Target, a bacterial four-helix bundle protein: MFIPGICLCDCVGDGVSECVGEQKISDPTQLEVYKMAHELTILIYKLTANFPKEELFGLSSQMKRAASSICANLMEGSYRNNTKEFRQFCGIARGSAGELKYFLILSSDLGYLDKNIAMGLITKTDTISKMIYGLIKSLERKI

Starting design, a 72-residue minibinder: MPDYDGLSLAELERALRITESQIRITRSFLAGYPGDDDDGRRIRAGARRFLRSALRRAARLRRLVREARARQ

Co-folded model of the target and the binder:
């Protein structure tokens, strides 16, 4: 797991510090959790394209939003260059994983997804959630 | 095999549409889901069993829809 924001220095007084330059660090696309969430999002887009048409603006739309929001929030948090803000966006990303999990359960209960498919996707979503939680706890130690 | 006895034409057509959607979704999953570890192999095997069942259900539903339409 990659840990962004390795150095948070309070370098007041000189306006420029060695720590500021070294804190331009993490590309969240290098995080394993980002890669896993991106792959899951692509699969969600492919699967929901085949949901019944009445779900186009309902369940299909909500699942794609929840899935894509995981990566989107990790990316936005990294652009803030502030460990507290990055942690906050990781929290939002984890919330989106929770939403996606609910929609996967619902899709299975409505009969759109086979139970085995839903379980596989839920397991991957739970793994992503746990990895984001580990990232959050790592960031909390640096705040 | 699910019991389709007593379903109206509209109910049979709805069941067929859902079953065809299940087939397309399951095929898309099998094409895109990695399955090289024990969990993945287990999930894919379950998805393949479901696909075979869905294909049989769709074939039966197509016959029942044809028969119901002929009675109208």
């Amino acid at each position: 797991m990659f840990i962004p924001g390795i150095c948070l220095c309070d370098c007041v007084g000189d306006g420029v510090s060695e720590c500021v330059g070294e804190q331009k660090i993490s590309d969240p696309t290098q995080l394993e959790v980002y890669k896993m969430a991106h792959e899951l999002t692509i699969l969600i887009y492919k699967l929901t394209a085949n949901f019944p048409k009445e779900e186009l603006f309902g369940l299909s739309s909500q699942m794609k939003r929840a899935a894509s929001s995981i990566c989107a929030n990790l990316m936005e948090g990294s652009y803030r260059n502030n460990t507290k803000e990055f942690r906050q966006f990781c929290g939002i990303a984890r919330g989106s994983a929770g939403e996606l999990k609910y929609f996967l359960i619902l899709s299975s209960d409505l009969g759109y997804l086979d139970k085995n498919i839903a379980m596989g996707l839920i397991t991957k979503t739970d793994t992503i959630s746990k990895m984001i939680y580990g990232l959050i706890k790592s960031l909390e130690r640096k705040i | 095999m699910p019991d389709y006895d007593g379903l109206s034409l509209a109910e049979l057509e709805r069941a067929l549409r859902i079953t065809e959607s299940q087939i397309r979704i399951t095929r898309s999953f099998l094409a895109g889901y990695p399955g090289d570890d024990d969990d993945g192999r287990r999930i894919r095997a379950g998805a393949r069993r479901f696909l075979r069942s869905a294909l049989r259900r769709a074939a039966r539903l197509r016959r029942l829809v044809r028969e119901a339409r002929a009675r109208q």

The site combines helical target residues (L43, K46, L47, N50, N116, I117, G120, L121, K124) with loop residues (F51, P52 and G111 through D114). The binder meets it with its first helix, the following loop and its second helix. All structures here are computed models, and all outcomes are predictions from them rather than measurements. Each variant is compared with the reference, the best design so far, initially the starting design.

## Variant 1: positions 18 and 29

Changing I to F at position 18 and F to R at position 29 gives a binder predicted to bind much more weakly. On helix 1, F29 lies against the target's hydrophobic L43, L47, I117 and L121. The variant docks differently, with R29 meeting target I105 and forming a salt bridge with D109, while F18 rests on target P52 and E54. A charge probably suits the original nonpolar patch poorly.

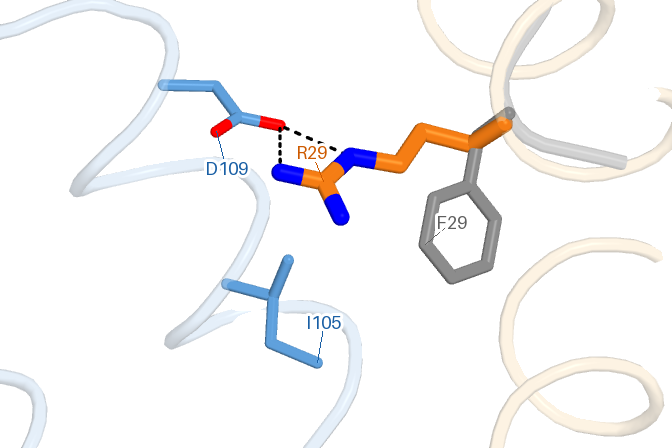
F to R at position 29 near target I105 and D109, with the old binder laid onto the new pose (old side chain gray, new orange, target blue). Only one of the repeated predictions is pictured each time, with dashes for its possible hydrogen bonds; the text follows the consensus of the predictions, so the two can differ.

## Variant 2: positions 3 and 28

With D to N at position 3 and S to V at position 28, the design is predicted to bind more tightly. Loop position 3 has no lasting target contact either way. On helix 1, S28 only grazes the target, whereas V28 packs against its K46 and L47. This added nonpolar contact is the likelier explanation, although binder I25 loses target Y112, F29 loses L47, and Y33 gains G120. Both mutations enter the reference.

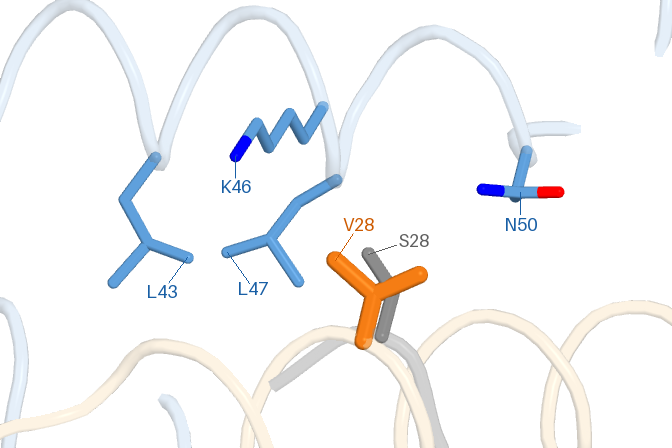
S to V at position 28, with target L43, K46, L47 and N50.

## Variant 3: positions 29 and 50

The pair F to N at position 29 and F to L at position 50 is predicted to bind much more weakly. In the reference, F29 covers target I117 and L121, and F50 on helix 2 leans on target D114. The variant has no reliable docked arrangement, so its contacts cannot be read. Losing both rings plausibly removes too much packing surface.

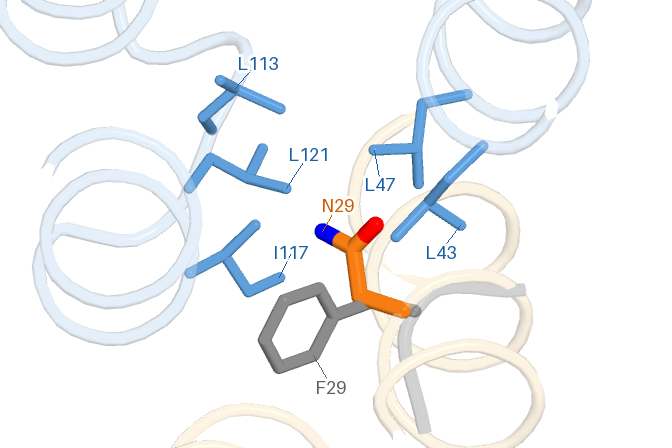
F to N at position 29, laid onto the reference pose near target L43, L47, I117 and L121.

## Variant 4: positions 7 and 18

L to M at position 7 and I to L at position 18 yield a design predicted to bind more tightly. Loop position 7 stays off the interface. I18 has no consistent contact in the reference, but L18 reaches target Y112, perhaps because leucine branches farther from the backbone. Both mutations are carried forward.

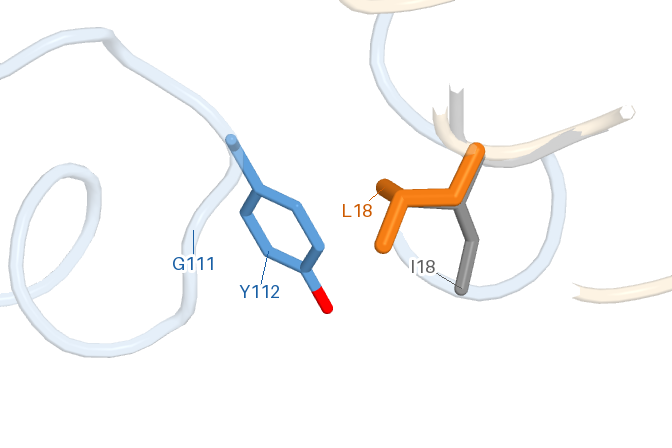
I to L at position 18, beside target G111 and Y112.

## Variant 5: positions 24 and 29

Swapping R to M at position 24 and F to Q at position 29 is predicted to weaken binding greatly. R24 on helix 1 both packs against and hydrogen-bonds to target N50, a bond methionine is ill equipped to make. Glutamine puts a polar amide where F29 meets target I117 and L121. Either could matter, and the model finds no convincing placement.

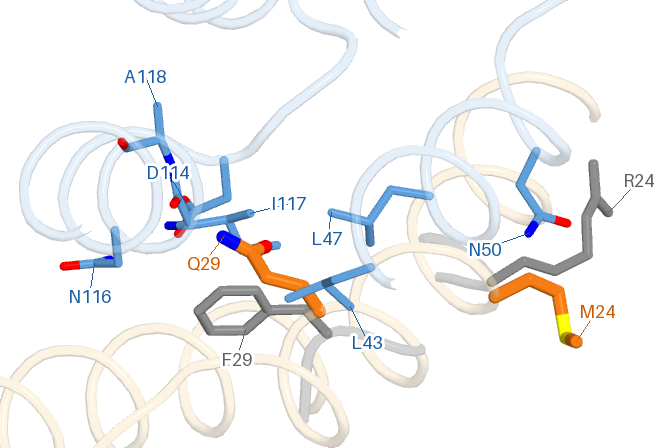
F to Q at position 29 and R to M at position 24, laid onto the reference pose near target L43, L47, N50 and I117.

## Variant 6: positions 25 and 46

A binder with I to A at position 25 and G to A at position 46 is predicted to bind more weakly. I25 on helix 1 sits against target N50 and F51, while A25 merely brushes the area, suggesting a methyl group is too small. On helix 2, A46 touches target N116 but lacks the backbone hydrogen bond G46 makes to it. Binder A47 gains contact with target I117.

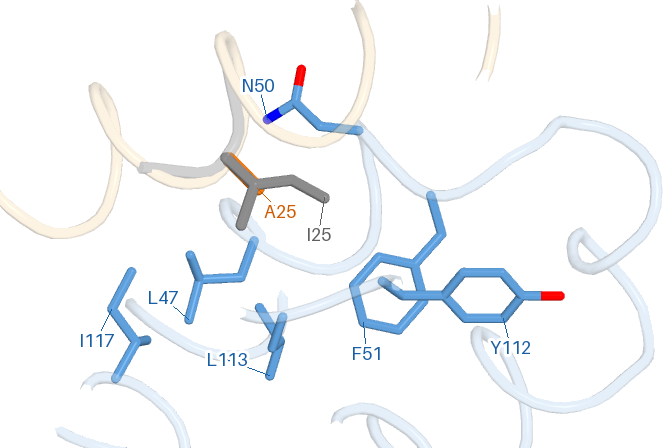
I to A at position 25, among target L47, N50, F51 and Y112.

## Variant 7: positions 18 and 29

Given L to M at position 18 and F to Y at position 29, the binder is predicted to bind more weakly. M18 keeps target Y112. Y29 keeps target I117 but trades L121 for L43, and binder Y33 and I43 both lose target G120. The added hydroxyl may shift this end of the interface, despite new contacts from binder I25 and A47.

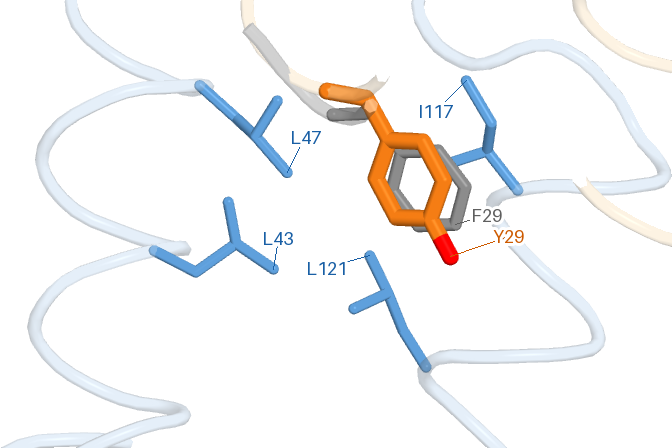
F to Y at position 29, with target L43, L47, I117 and L121.

## Variant 8: positions 25 and 28

Weaker binding is predicted for I to F at position 25 with V to T at position 28. F25 adds target L47 and L113 to its partners. T28 retains target K46 and L47 and hydrogen-bonds to N50, but binder R24 loses its own bond to N50. Extra contacts need not help: the ring may crowd the site, or threonine may compete with R24.

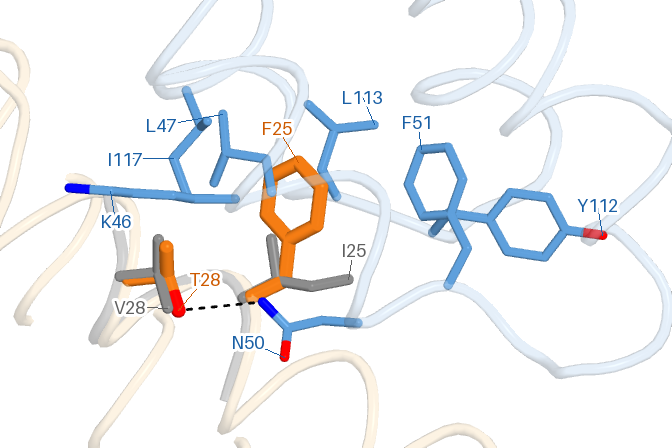
I to F at position 25 and V to T at position 28, near target K46, L47, N50, F51 and L113.

## Variant 9: positions 43 and 47

Mutating I to D at position 43 and A to F at position 47 produces a design predicted to bind far more weakly. On helix 2, I43 lies over target G120 and A47 skims target D114, N116 and I117. No dependable complex emerges. Aspartate may be costly to bury against a glycine, and phenylalanine may not fit alanine's space.

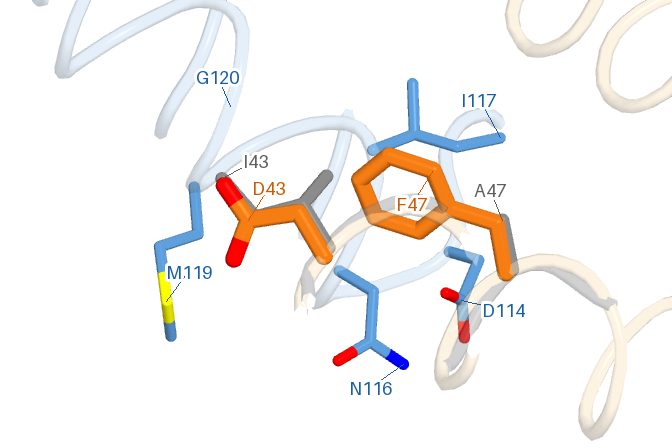
A to F at position 47 and I to D at position 43, laid onto the reference pose near target D114, N116, I117 and G120.

## Variant 10: positions 25 and 28

The combination of I to S at position 25 and V to S at position 28 is predicted to bind much more weakly. S25 makes only glancing contact where I25 packs against target N50 and F51. S28 hydrogen-bonds to N50 but gives up target K46 and L47. One polar bond apparently cannot replace two nonpolar side chains.

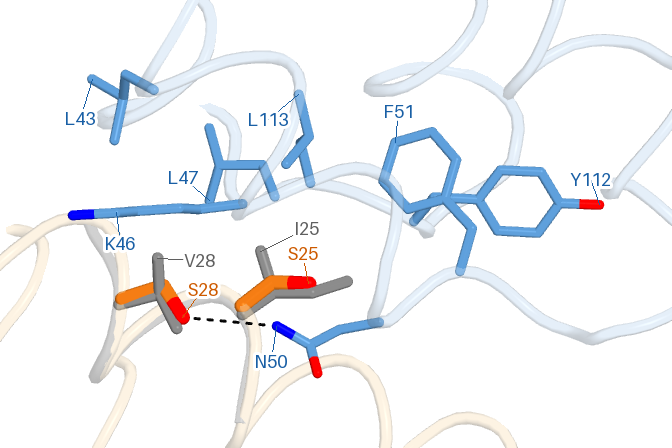
I to S at position 25 and V to S at position 28, facing target K46, L47, N50 and F51.

## Variant 11: positions 24 and 50

For R to K at position 24 and F to K at position 50, the prediction is much weaker binding. K24 keeps arginine's charge but loses the hydrogen bond and most contact with target N50. K50 stays against target D114 and adds a salt bridge, and binder I43 gains a backbone hydrogen bond to target N116. These gains seem not to repay losing the arginine and the ring.

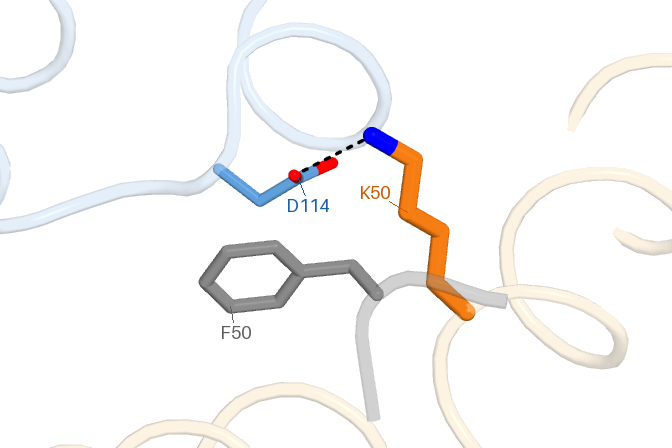
F to K at position 50, next to target D114.

## Variant 12: positions 25 and 33

The design carrying I to V at position 25 and Y to F at position 33 is predicted to bind more tightly. V25 keeps target N50 and F51 with one carbon fewer. In the loop, F33 gives up tyrosine's hydrogen bond to the backbone of target G120, retains packing on G120 and K124, and adds L43. That hydrophobic contact may explain the gain, though neither mutation is tested alone. This becomes the reference.

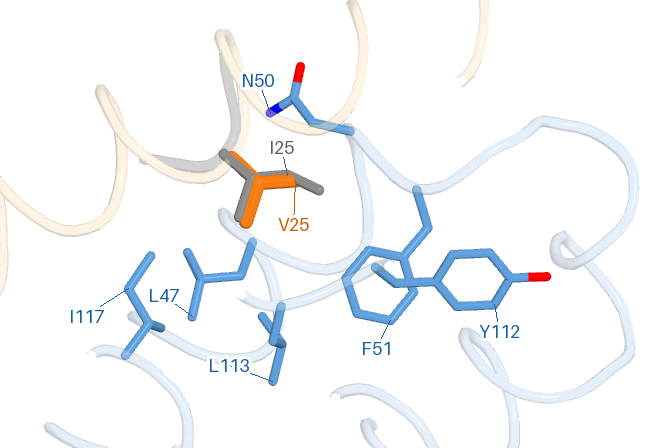
I to V at position 25, with target L47, N50, F51 and Y112.

## Variant 13: positions 43 and 50

Introducing I to N at position 43 and F to K at position 50 makes predicted binding far weaker. N43 exchanges packing on target G120 for a hydrogen bond to the backbone of target N116. K50 touches target D114, this time without a salt bridge. Helix 2 seems better served by nonpolar side chains here.

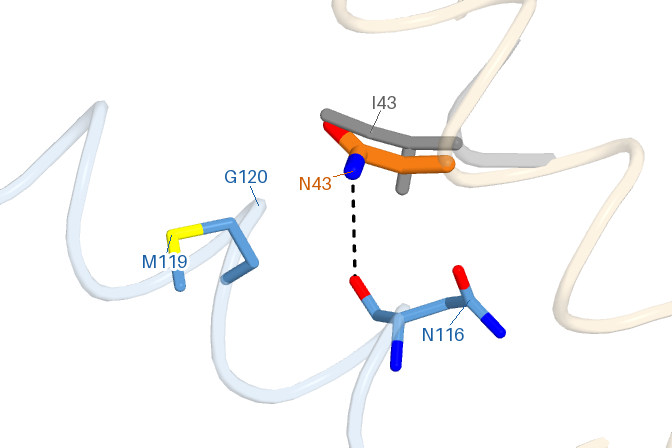
I to N at position 43, near target N116, M119 and G120.

## Variant 14: positions 18 and 26

With L to M at position 18 and T to F at position 26, the binder is predicted to bind much more weakly. Its position on the target becomes uncertain. Because M18 keeps target Y112 in variant 7, suspicion falls mainly on F26, which may be too bulky where T26 on helix 1 meets target I117.

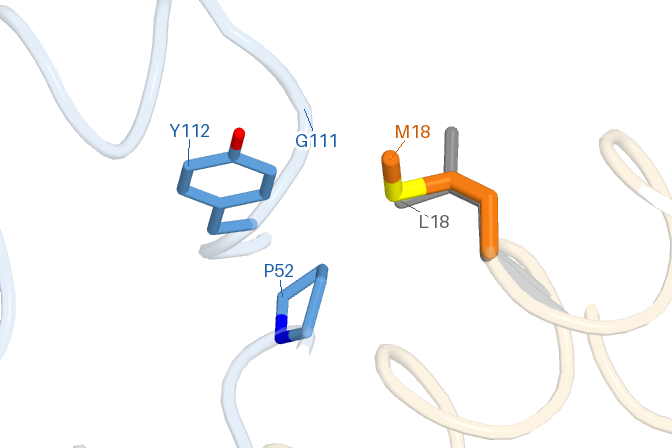
L to M at position 18, laid onto the reference pose near target P52, G111 and Y112.

## Variant 15: positions 29 and 33

F to W at position 29 plus F to M at position 33 is predicted to bind more weakly. W29 keeps target I117 and reaches L43 and L47, but loses L121. M33 holds none of F33's contacts with target L43, G120 and K124, and binder I43 also leaves G120. The larger ring or the flexible methionine could be loosening this end.

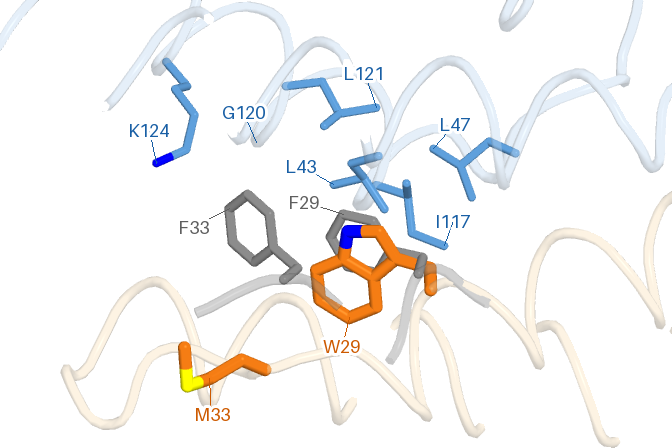
F to W at position 29 and F to M at position 33, with target L43, L47, I117, G120, L121 and K124.

## Variant 16: positions 21 and 25

Changing S to A at position 21 and V to H at position 25 leaves a design predicted to bind far more weakly. S21 on helix 1 touches target P52 and hydrogen-bonds to the backbone of N50, which alanine's side chain cannot do. Histidine brings a polar ring to V25's place beside target N50 and F51. Without a trustworthy modelled complex, the cause stays open.

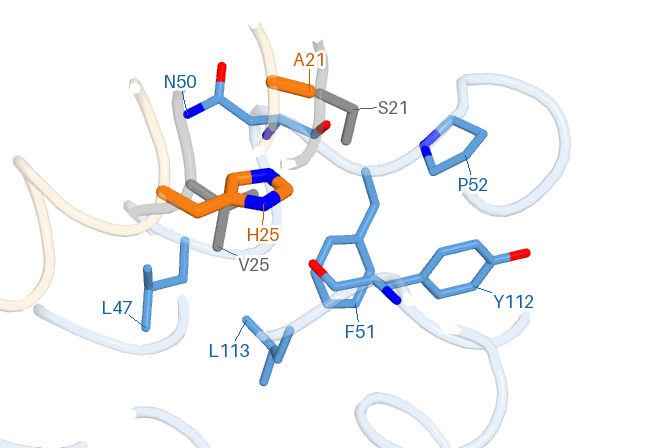
V to H at position 25 and S to A at position 21, laid onto the reference pose near target N50, F51 and P52.

## The design and its target

The best design is variant 12, which carries N3, M7, L18, V25, V28 and F33. It has a confidently modelled interface and is predicted to bind much more tightly than the starting design.

Final sequence: MPNYDGMSLAELERALRLTESQIRVTRVFLAGFPGDDDDGRRIRAGARRFLRSALRRAARLRRLVREARARQ

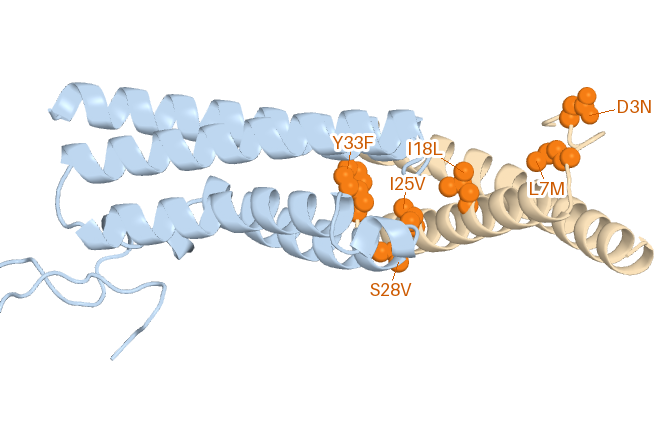
The final complex, with the target pale blue, the binder pale orange and side chains that differ from the start as orange spheres.

Because the mutations come in pairs, individual preferences are inferences. The predictions favor a nonpolar face on helix 1: leucine at 18 against target Y112, valine at 25 against N50 and F51, valine at 28 against K46 and L47, and phenylalanine at 29 against I117 and L121. Beyond it, they favor phenylalanine at 33 against target L43, G120 and K124, isoleucine at 43 over G120, and phenylalanine at 50 beside D114. They also favor keeping the hydrogen bonds from binder S21 and R24 to target N50, while Q22, never varied, bonds to the backbone of target G111.

The predictions disfavor polar or charged replacements at 25, 29, 43 and 50, even when these offer a new hydrogen bond or salt bridge. They also suggest avoiding rings at 25, 26 and 47, alanine at 25, and anything larger than phenylalanine at 29.